# Reshaping a nanobody against a probable ferric-uptake regulator

The starting design is a nanobody that rests its binding loops and part of its framework against a probable ferric-uptake regulator from Acholeplasmataceae, mostly near the N-terminus of the chain shown. All structures and outcomes here are computed predictions, with no binding measurements behind them.

Target: MKTDKFIKDNNRFTKARKALLEVLKNRHLTFKELHQELSKKGFTNISTLYNNLDFFLKNNLIIEINLDGIKYYDLGKDNPYHDHDSHLHMAIKDPESGETIIKEIDYPEIYDAIKSHPVFKHYHIDYIRILVSAVKDKKNP

Starting nanobody: QLQLVESGGGLVQAGGSMRLSCAASRNIKIYRMGWHRQAPGKQRELVAKIEDTTTDYADSVKGRFTISRDNTKNTVYLQMNSLKVEDTAVYYCAALNLVTGDLYWGQGTQVTVSS

Modelled complex:
Amino acid sequence: MKTDKFIKDNNRFTKARKALLEVLKNRHLTFKELHQELSKKGFTNISTLYNNLDFFLKNNLIIEINLDGIKYYDLGKDNPYHDHDSHLHMAIKDPESGETIIKEIDYPEIYDAIKSHPVFKHYHIDYIRILVSAVKDKKNP
Amino acid sequence: QLQLVESGGGLVQAGGSMRLSCAASRNIKIYRMGWHRQAPGKQRELVAKIEDTTTDYADSVKGRFTISRDNTKNTVYLQMNSLKVEDTAVYYCAALNLVTGDLYWGQGTQVTVSS
């Protein structure tokens, strides 16, 4: 009964927070896409999404990636739902459609090479982000 | 799989002070942390809680107890001042995962206030 005061007001936020991390597994979403995916799961309140996103950003559990002027959200390194920290992000623009898609490329060796550089000897690296901007090669599509 | 270990309990005279510590086995940044207590024959009651920097206290301890946290040490503290005999209880550290809703308890530490 008295423990209920410790847990009572978190139940709805806990479900919404878990759903937010789940929709970001293995993908990058804009705020609009996040809201759309969460709405499919019954989490329609936009203020709740803002508050949960702020909570995760402050705690480095979600990161913000700016790709060609568009903000995307992705799981951070320290997030328990983050299942890899060895991928780089490639933004691929299709020059005919104008669409941009994000592809993850498995490349753990580049992360290890960066971490081993002597310049970081006396530092704790919080995160490493590698972004590759690319356009489809018309000659070799 | 968060483990919580309390320390700092013992015997203290009424009017005295005592600080309890709760060491967590993992980073506590995403947790609501709290202290509960259970006196003999009584139900366990919430004493204090902290989420980020926001604190809340049971009426019976306001102005006398202070909860604080050090995220770099994964440790939560309960500073207890102006102790009363009715503060005698087993004190438990609790952690609520704000993402999953999982609740974790420590084993408890005895605080005995003598007159």

Numbering runs sequentially along each chain, without an antibody scheme. Target Phe6 is the centerpiece, surrounded by binder Arg32, His36, Leu46, Lys49, Ala94, Leu96 and Leu103. Binder Ile30, Leu98 and Val99 cover a second hydrophobic patch, formed by target Phe55, Phe56 and Leu61. Each round alters the incumbent, meaning the best binder so far, and is judged against it.

## Arg32Ser

Arg32, in CDR1, lies against target Phe6, hydrogen-bonds to its backbone and forms a salt bridge with target Asp9. What does serine do in its place?

The replacement is computed to be unfavorable, and no reliable pose emerges. Serine is probably too short to reproduce arginine's contacts.

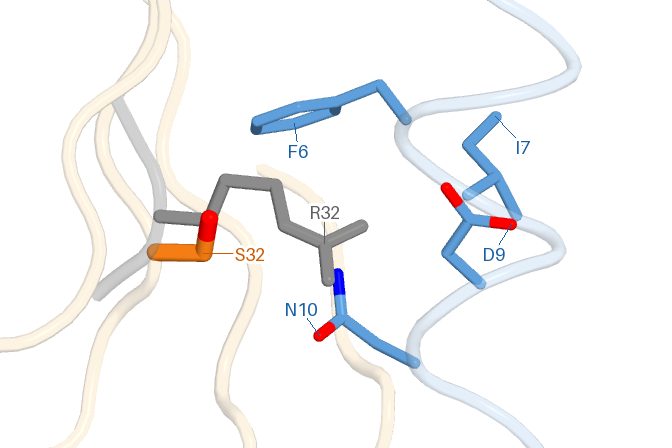
Arg32Ser beside target Phe6 and Asp9, with the old side chain gray, the new one orange and target residues blue. Here and below, any dashes link polar atoms that lie close in one sampled model; the text counts only contacts that most of the models share.

## Gly101Tyr

Gly101, in CDR3, only grazes target Asn10 and Thr14. How does a tyrosine fare here?

It is inferior by the score, and the binder's placement becomes uncertain. The loop, as it sits, may need glycine's small size or flexibility.

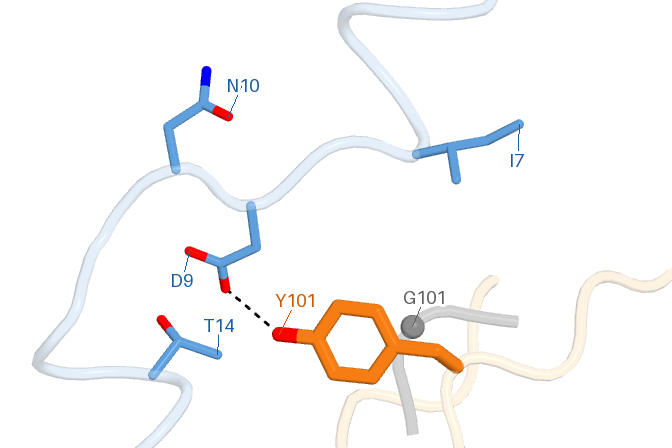
Gly101Tyr near target Asp9, Asn10 and Thr14.

## Arg32Ser and Gly101Tyr

What happens when both change, the arginine that holds target Phe6 and Asp9 and the glycine near target Asn10?

The pair is computed to be unfavorable, with no dependable pose. Neither replacement rescues the other.

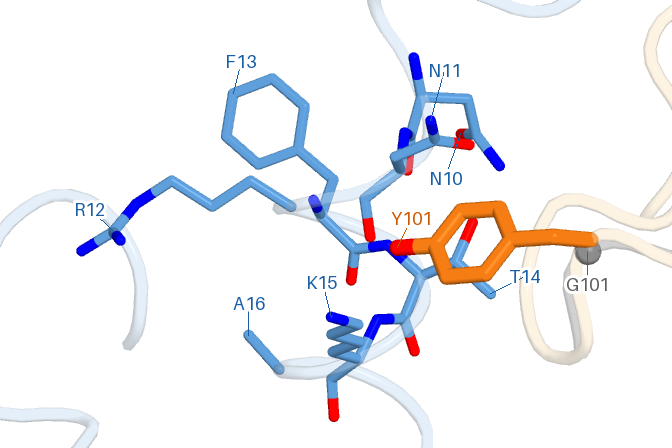
Gly101Tyr, with the variant overlaid on the earlier pose, alongside target Asn10 through Ala16.

## Gly101His

Histidine offers a smaller ring than tyrosine. How does it compare with glycine, which brushes target Asn10 and Thr14?

The variant is inferior by the score and cannot be placed with confidence. This again suggests that the starting arrangement accommodates a ring poorly here.

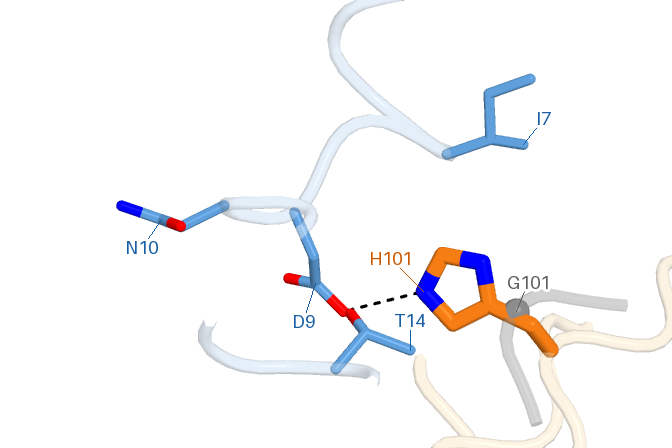
Gly101His near target Asn10 and Thr14.

## Met33Trp

Met33, in CDR1, makes only marginal contact with target Phe6. What comes of enlarging it to tryptophan?

The result is about level by the score, so the incumbent stays. Tryptophan hardly reaches Phe6 either, which may explain the indifference, and binder Lys49 loses its hydrogen bond to the backbone of target Lys5.

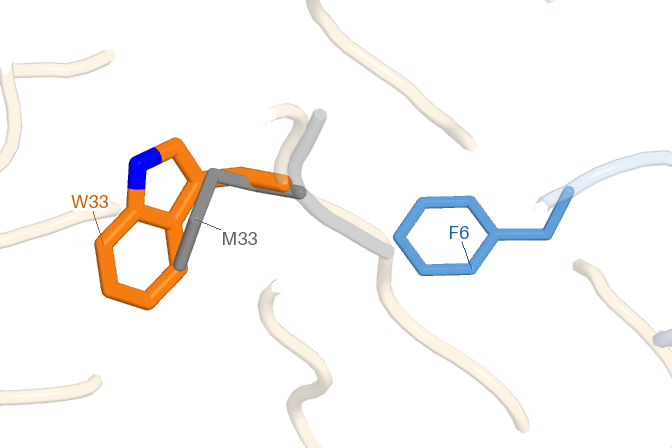
Met33Trp with target Phe6.

## Arg32His and Leu103Phe

Arg32 engages target Phe6 and Asp9, while CDR3's Leu103 rests on target Phe6 and Ile7. What if both become aromatic?

The combination is computed to be unfavorable and yields no trustworthy pose. Lost reach or crowding around Phe6 could be responsible, but the two replacements cannot be separated.

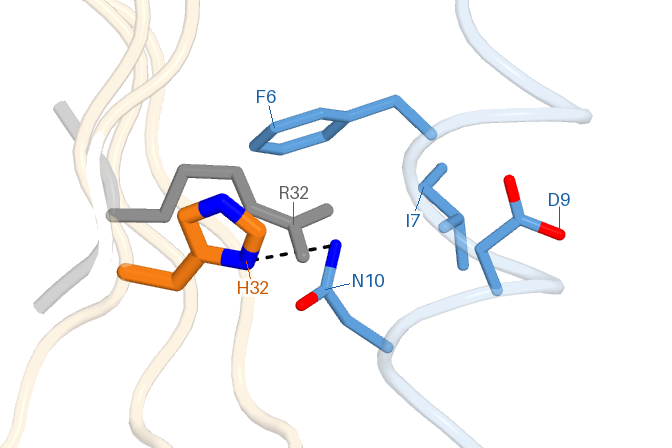
Arg32His beside target Phe6 and Asp9.

## Arg32Ile

Arginine makes both nonpolar and polar contacts with target Phe6, besides pairing with target Asp9. How does purely hydrophobic isoleucine perform?

It is inferior by the score, leaving the pose unresolved. A side chain unable to hydrogen-bond appears insufficient here.

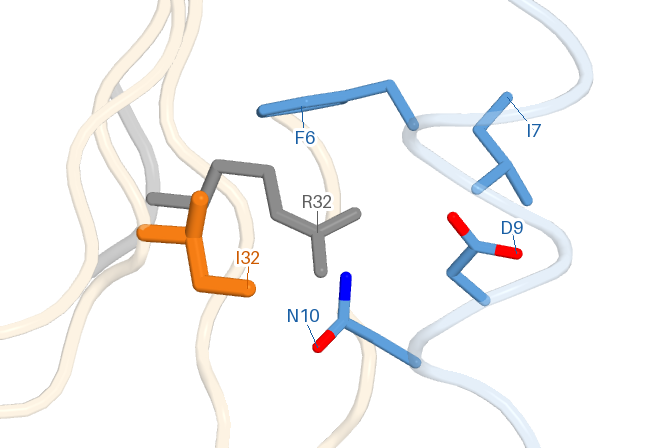
Arg32Ile beside target Phe6, Ile7 and Asp9.

## Ile30Phe and Arg32Pro

In CDR1, Ile30 leans on target Phe55 and Leu61, and Arg32 on target Phe6 and Asp9. What follows from phenylalanine and proline, respectively?

This round is computed to be unfavorable, without a credible pose. Proline removes arginine's polar group and may distort the loop; phenylalanine's share is unknown.

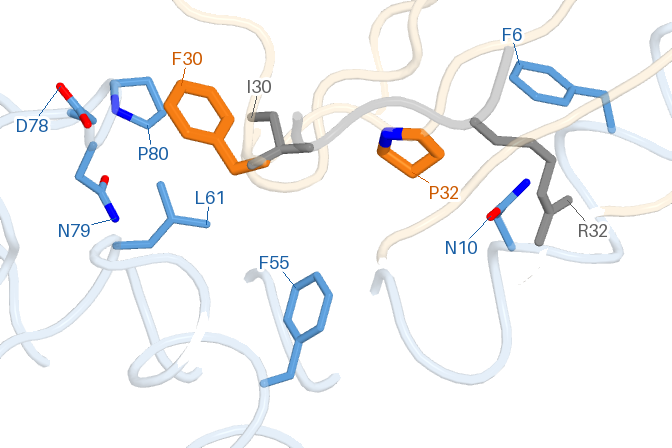
Ile30Phe and Arg32Pro with target Phe6, Phe55 and Leu61.

## Ala95Arg and Gly101Asn

Both CDR3 residues touch the target lightly, Ala95 at Phe6 and Gly101 at Asn10 and Thr14. What do larger polar side chains bring?

The design is inferior by the score, and its position is uncertain. Arginine may fit badly near the hydrophobic cluster, or the loop may miss its glycine.

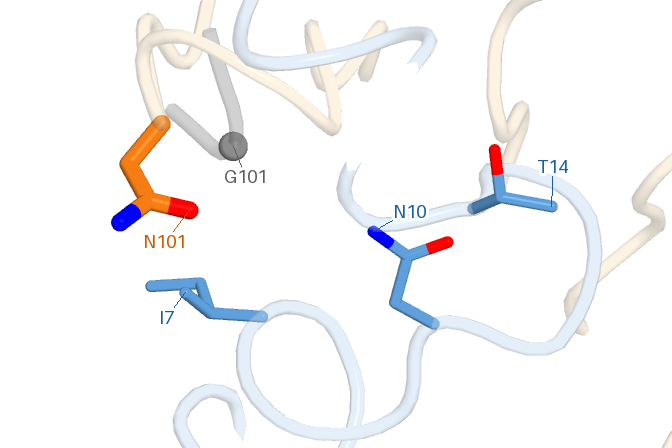
Gly101Asn near target Ile7, Asn10 and Thr14.

## Leu96Phe

Leu96, in CDR3, nestles against target Phe6, Ile7 and Asn10. How does a bigger hydrophobic residue fare?

Phenylalanine is computed to be unfavorable, and no clear pose results. Its rigid ring probably suits this space less well than leucine's branched shape.

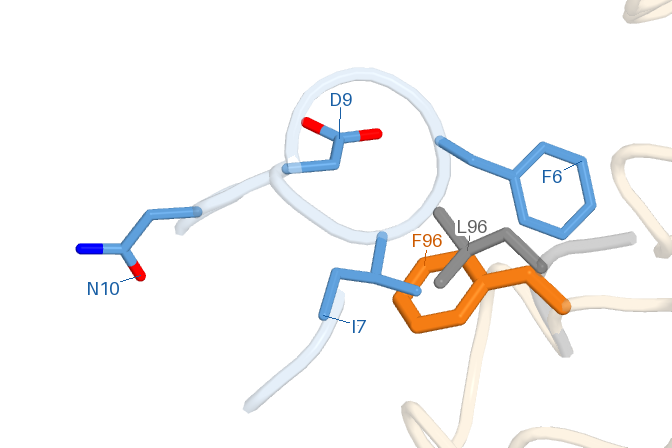
Leu96Phe with target Phe6, Ile7 and Asn10.

## Asn97Trp and Gly101Tyr

Asn97, in CDR3, scarcely meets target Asn10, and Gly101 skims target Asn10 and Thr14. What do two large aromatics do?

The pair is far superior by the score and becomes the incumbent. The pose shifts, with Trp97 lying against target Leu21, Leu61, Pro80 and Tyr81, and Tyr101 against target Asp9. Binder Gln1 gains a backbone-to-backbone hydrogen bond with target Pro80, and binder Arg26 bonds to the backbone of target Lys77 and Asn79. In exchange, binder Ile30 leaves target Leu61, and binder Leu98 releases target Arg17 and Phe55.

Since Gly101Tyr alone is unfavorable, adding tryptophan makes the difference, plausibly by anchoring its broad ring in a hydrophobic patch. Whether it needs the tyrosine is not settled by this round.

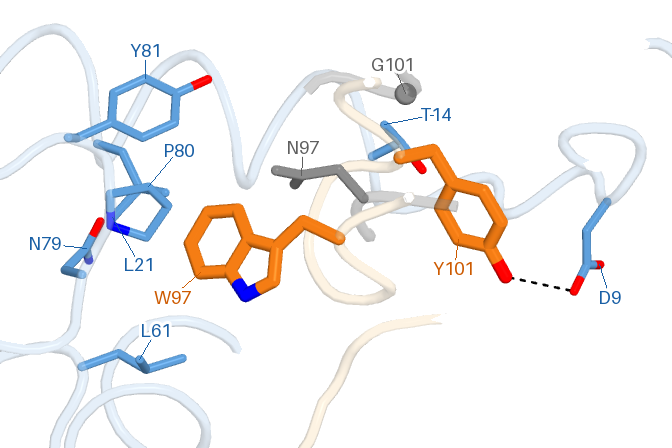
Asn97Trp and Gly101Tyr with target Asp9, Leu21, Leu61, Pro80 and Tyr81.

## Asp102Gly

In the new incumbent, CDR3's Asp102 forms a salt bridge with target Lys18 and a hydrogen bond with target Tyr81. What happens without its side chain?

The replacement is computed to be unfavorable. Glycine keeps no consistent target contact, so the lost polar links are the likely cost.

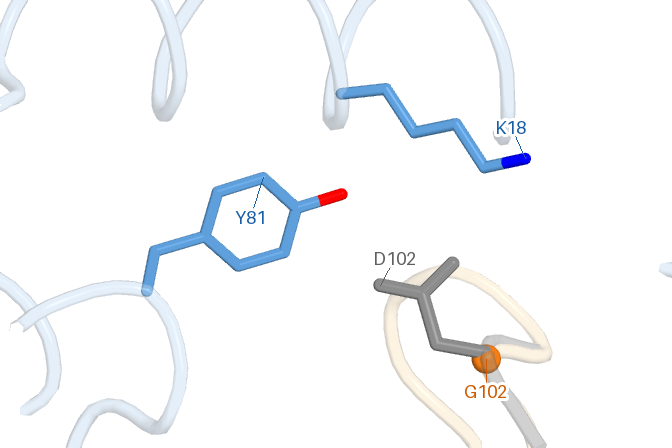
Asp102Gly with target Lys18 and Tyr81.

## Trp97Tyr and Tyr101Arg

Trp97 sits on target Leu21, Leu61, Pro80 and Tyr81, and Tyr101 on target Asp9. How do a smaller ring and a positive charge compare?

They are far inferior by the score, with no reliable pose. Arginine could in principle pair with Asp9, but tyrosine may cover the hydrophobic patch too poorly. Neither effect is isolated.

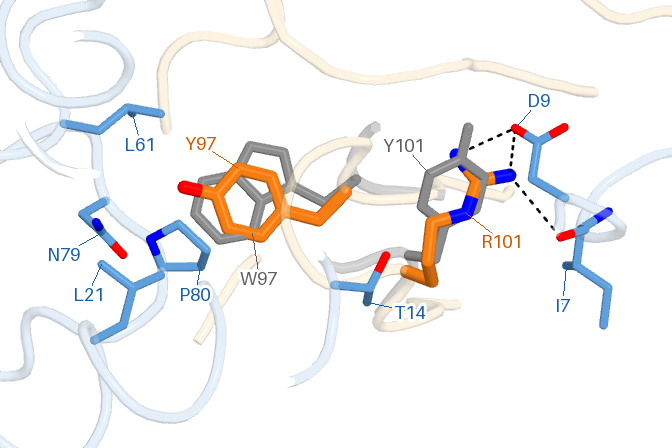
Trp97Tyr and Tyr101Arg with target Asp9, Leu21, Leu61 and Pro80.

## Leu96Ala and Tyr101Asp

Leu96 now contacts target Phe6 and Ile7, while Tyr101 contacts target Asp9. What comes of trimming the first and making the second acidic?

The combination is computed to be strongly unfavorable, and the pose becomes indeterminate. Alanine may leave a cavity and aspartate may repel Asp9; either or both could matter.

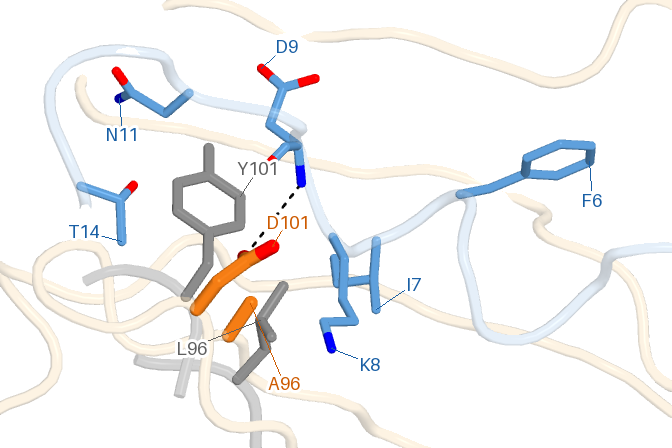
Leu96Ala and Tyr101Asp with target Phe6, Ile7 and Asp9.

## Arg32Trp

Arg32 no longer pairs with target Asp9, but still lies on target Phe6 and bonds to its backbone. How does tryptophan do in this setting?

It is far inferior by the score and gives no convincing pose. Arginine's value therefore seems to extend beyond the salt bridge, to its slender reach and hydrogen-bonding tip.

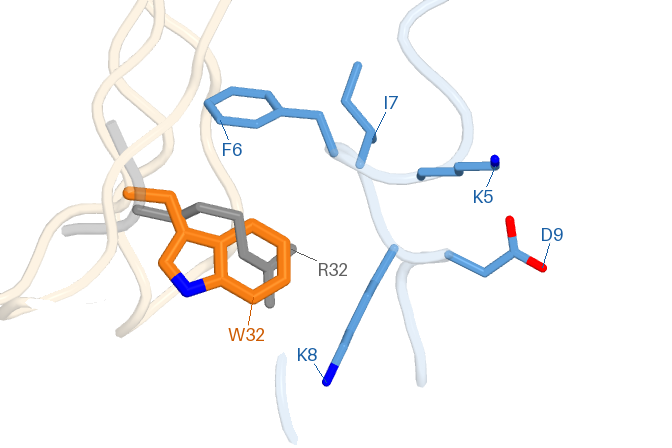
Arg32Trp near target Phe6, Lys8 and Asp9.

## Tyr101Asn

Tyr101 rests against target Asp9. What does a compact, neutral amide do instead?

Asparagine is computed to be favorable and is carried forward. It hydrogen-bonds to the backbone of Asp9 and lies against target Lys8. Binder Leu96 also gains contact with Lys8, although that lysine now sits close to the like-charged binder Arg32. The hydrogen bond and added packing probably outweigh any repulsion.

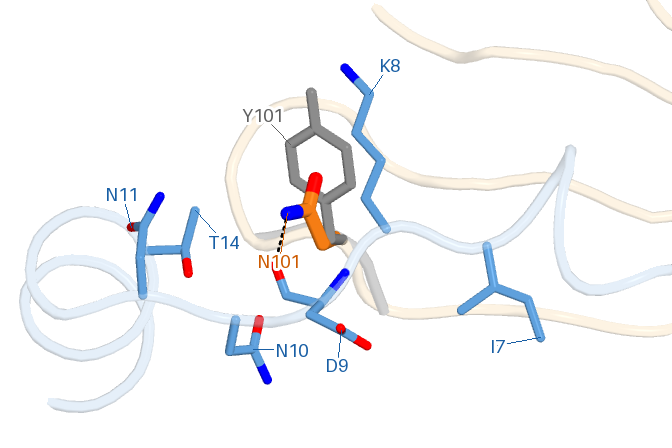
Tyr101Asn with target Lys8 and Asp9.

## Asn97Trp and Gly101Asn in the whole complex

The best design overall carries these two replacements. It is far superior to the start by the score, and its interface is predicted with moderate confidence.

Final nanobody: QLQLVESGGGLVQAGGSMRLSCAASRNIKIYRMGWHRQAPGKQRELVAKIEDTTTDYADSVKGRFTISRDNTKNTVYLQMNSLKVEDTAVYYCAALWLVTNDLYWGQGTQVTVSS

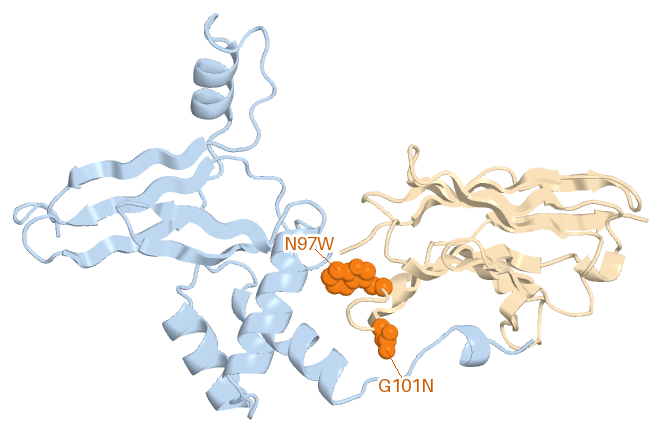
The final complex, with the target pale blue, the binder pale orange, and the Asn97Trp and Gly101Asn side chains as orange spheres.

## What this target wants

The predictions favor two hydrophobic anchors. One encloses target Phe6 with binder residues including His36, Leu46, Leu96 and Leu103, together with Arg32, which outperforms every alternative tried. The other sets binder Trp97 against target Leu21, Leu61, Pro80 and Tyr81.

Around these anchors, they favor an acidic residue at binder position 102 for target Lys18 and Tyr81 and, with Trp97 present, a small neutral amide at 101 for the backbone of target Asp9.

They argue against replacing binder Arg32, enlarging Leu96 to phenylalanine, stripping the side chain from Asp102, or placing a ring at 101 without Trp97. Shrinking Leu96 or Trp97 and putting a charge at 101 also look risky, though that evidence comes only from paired replacements.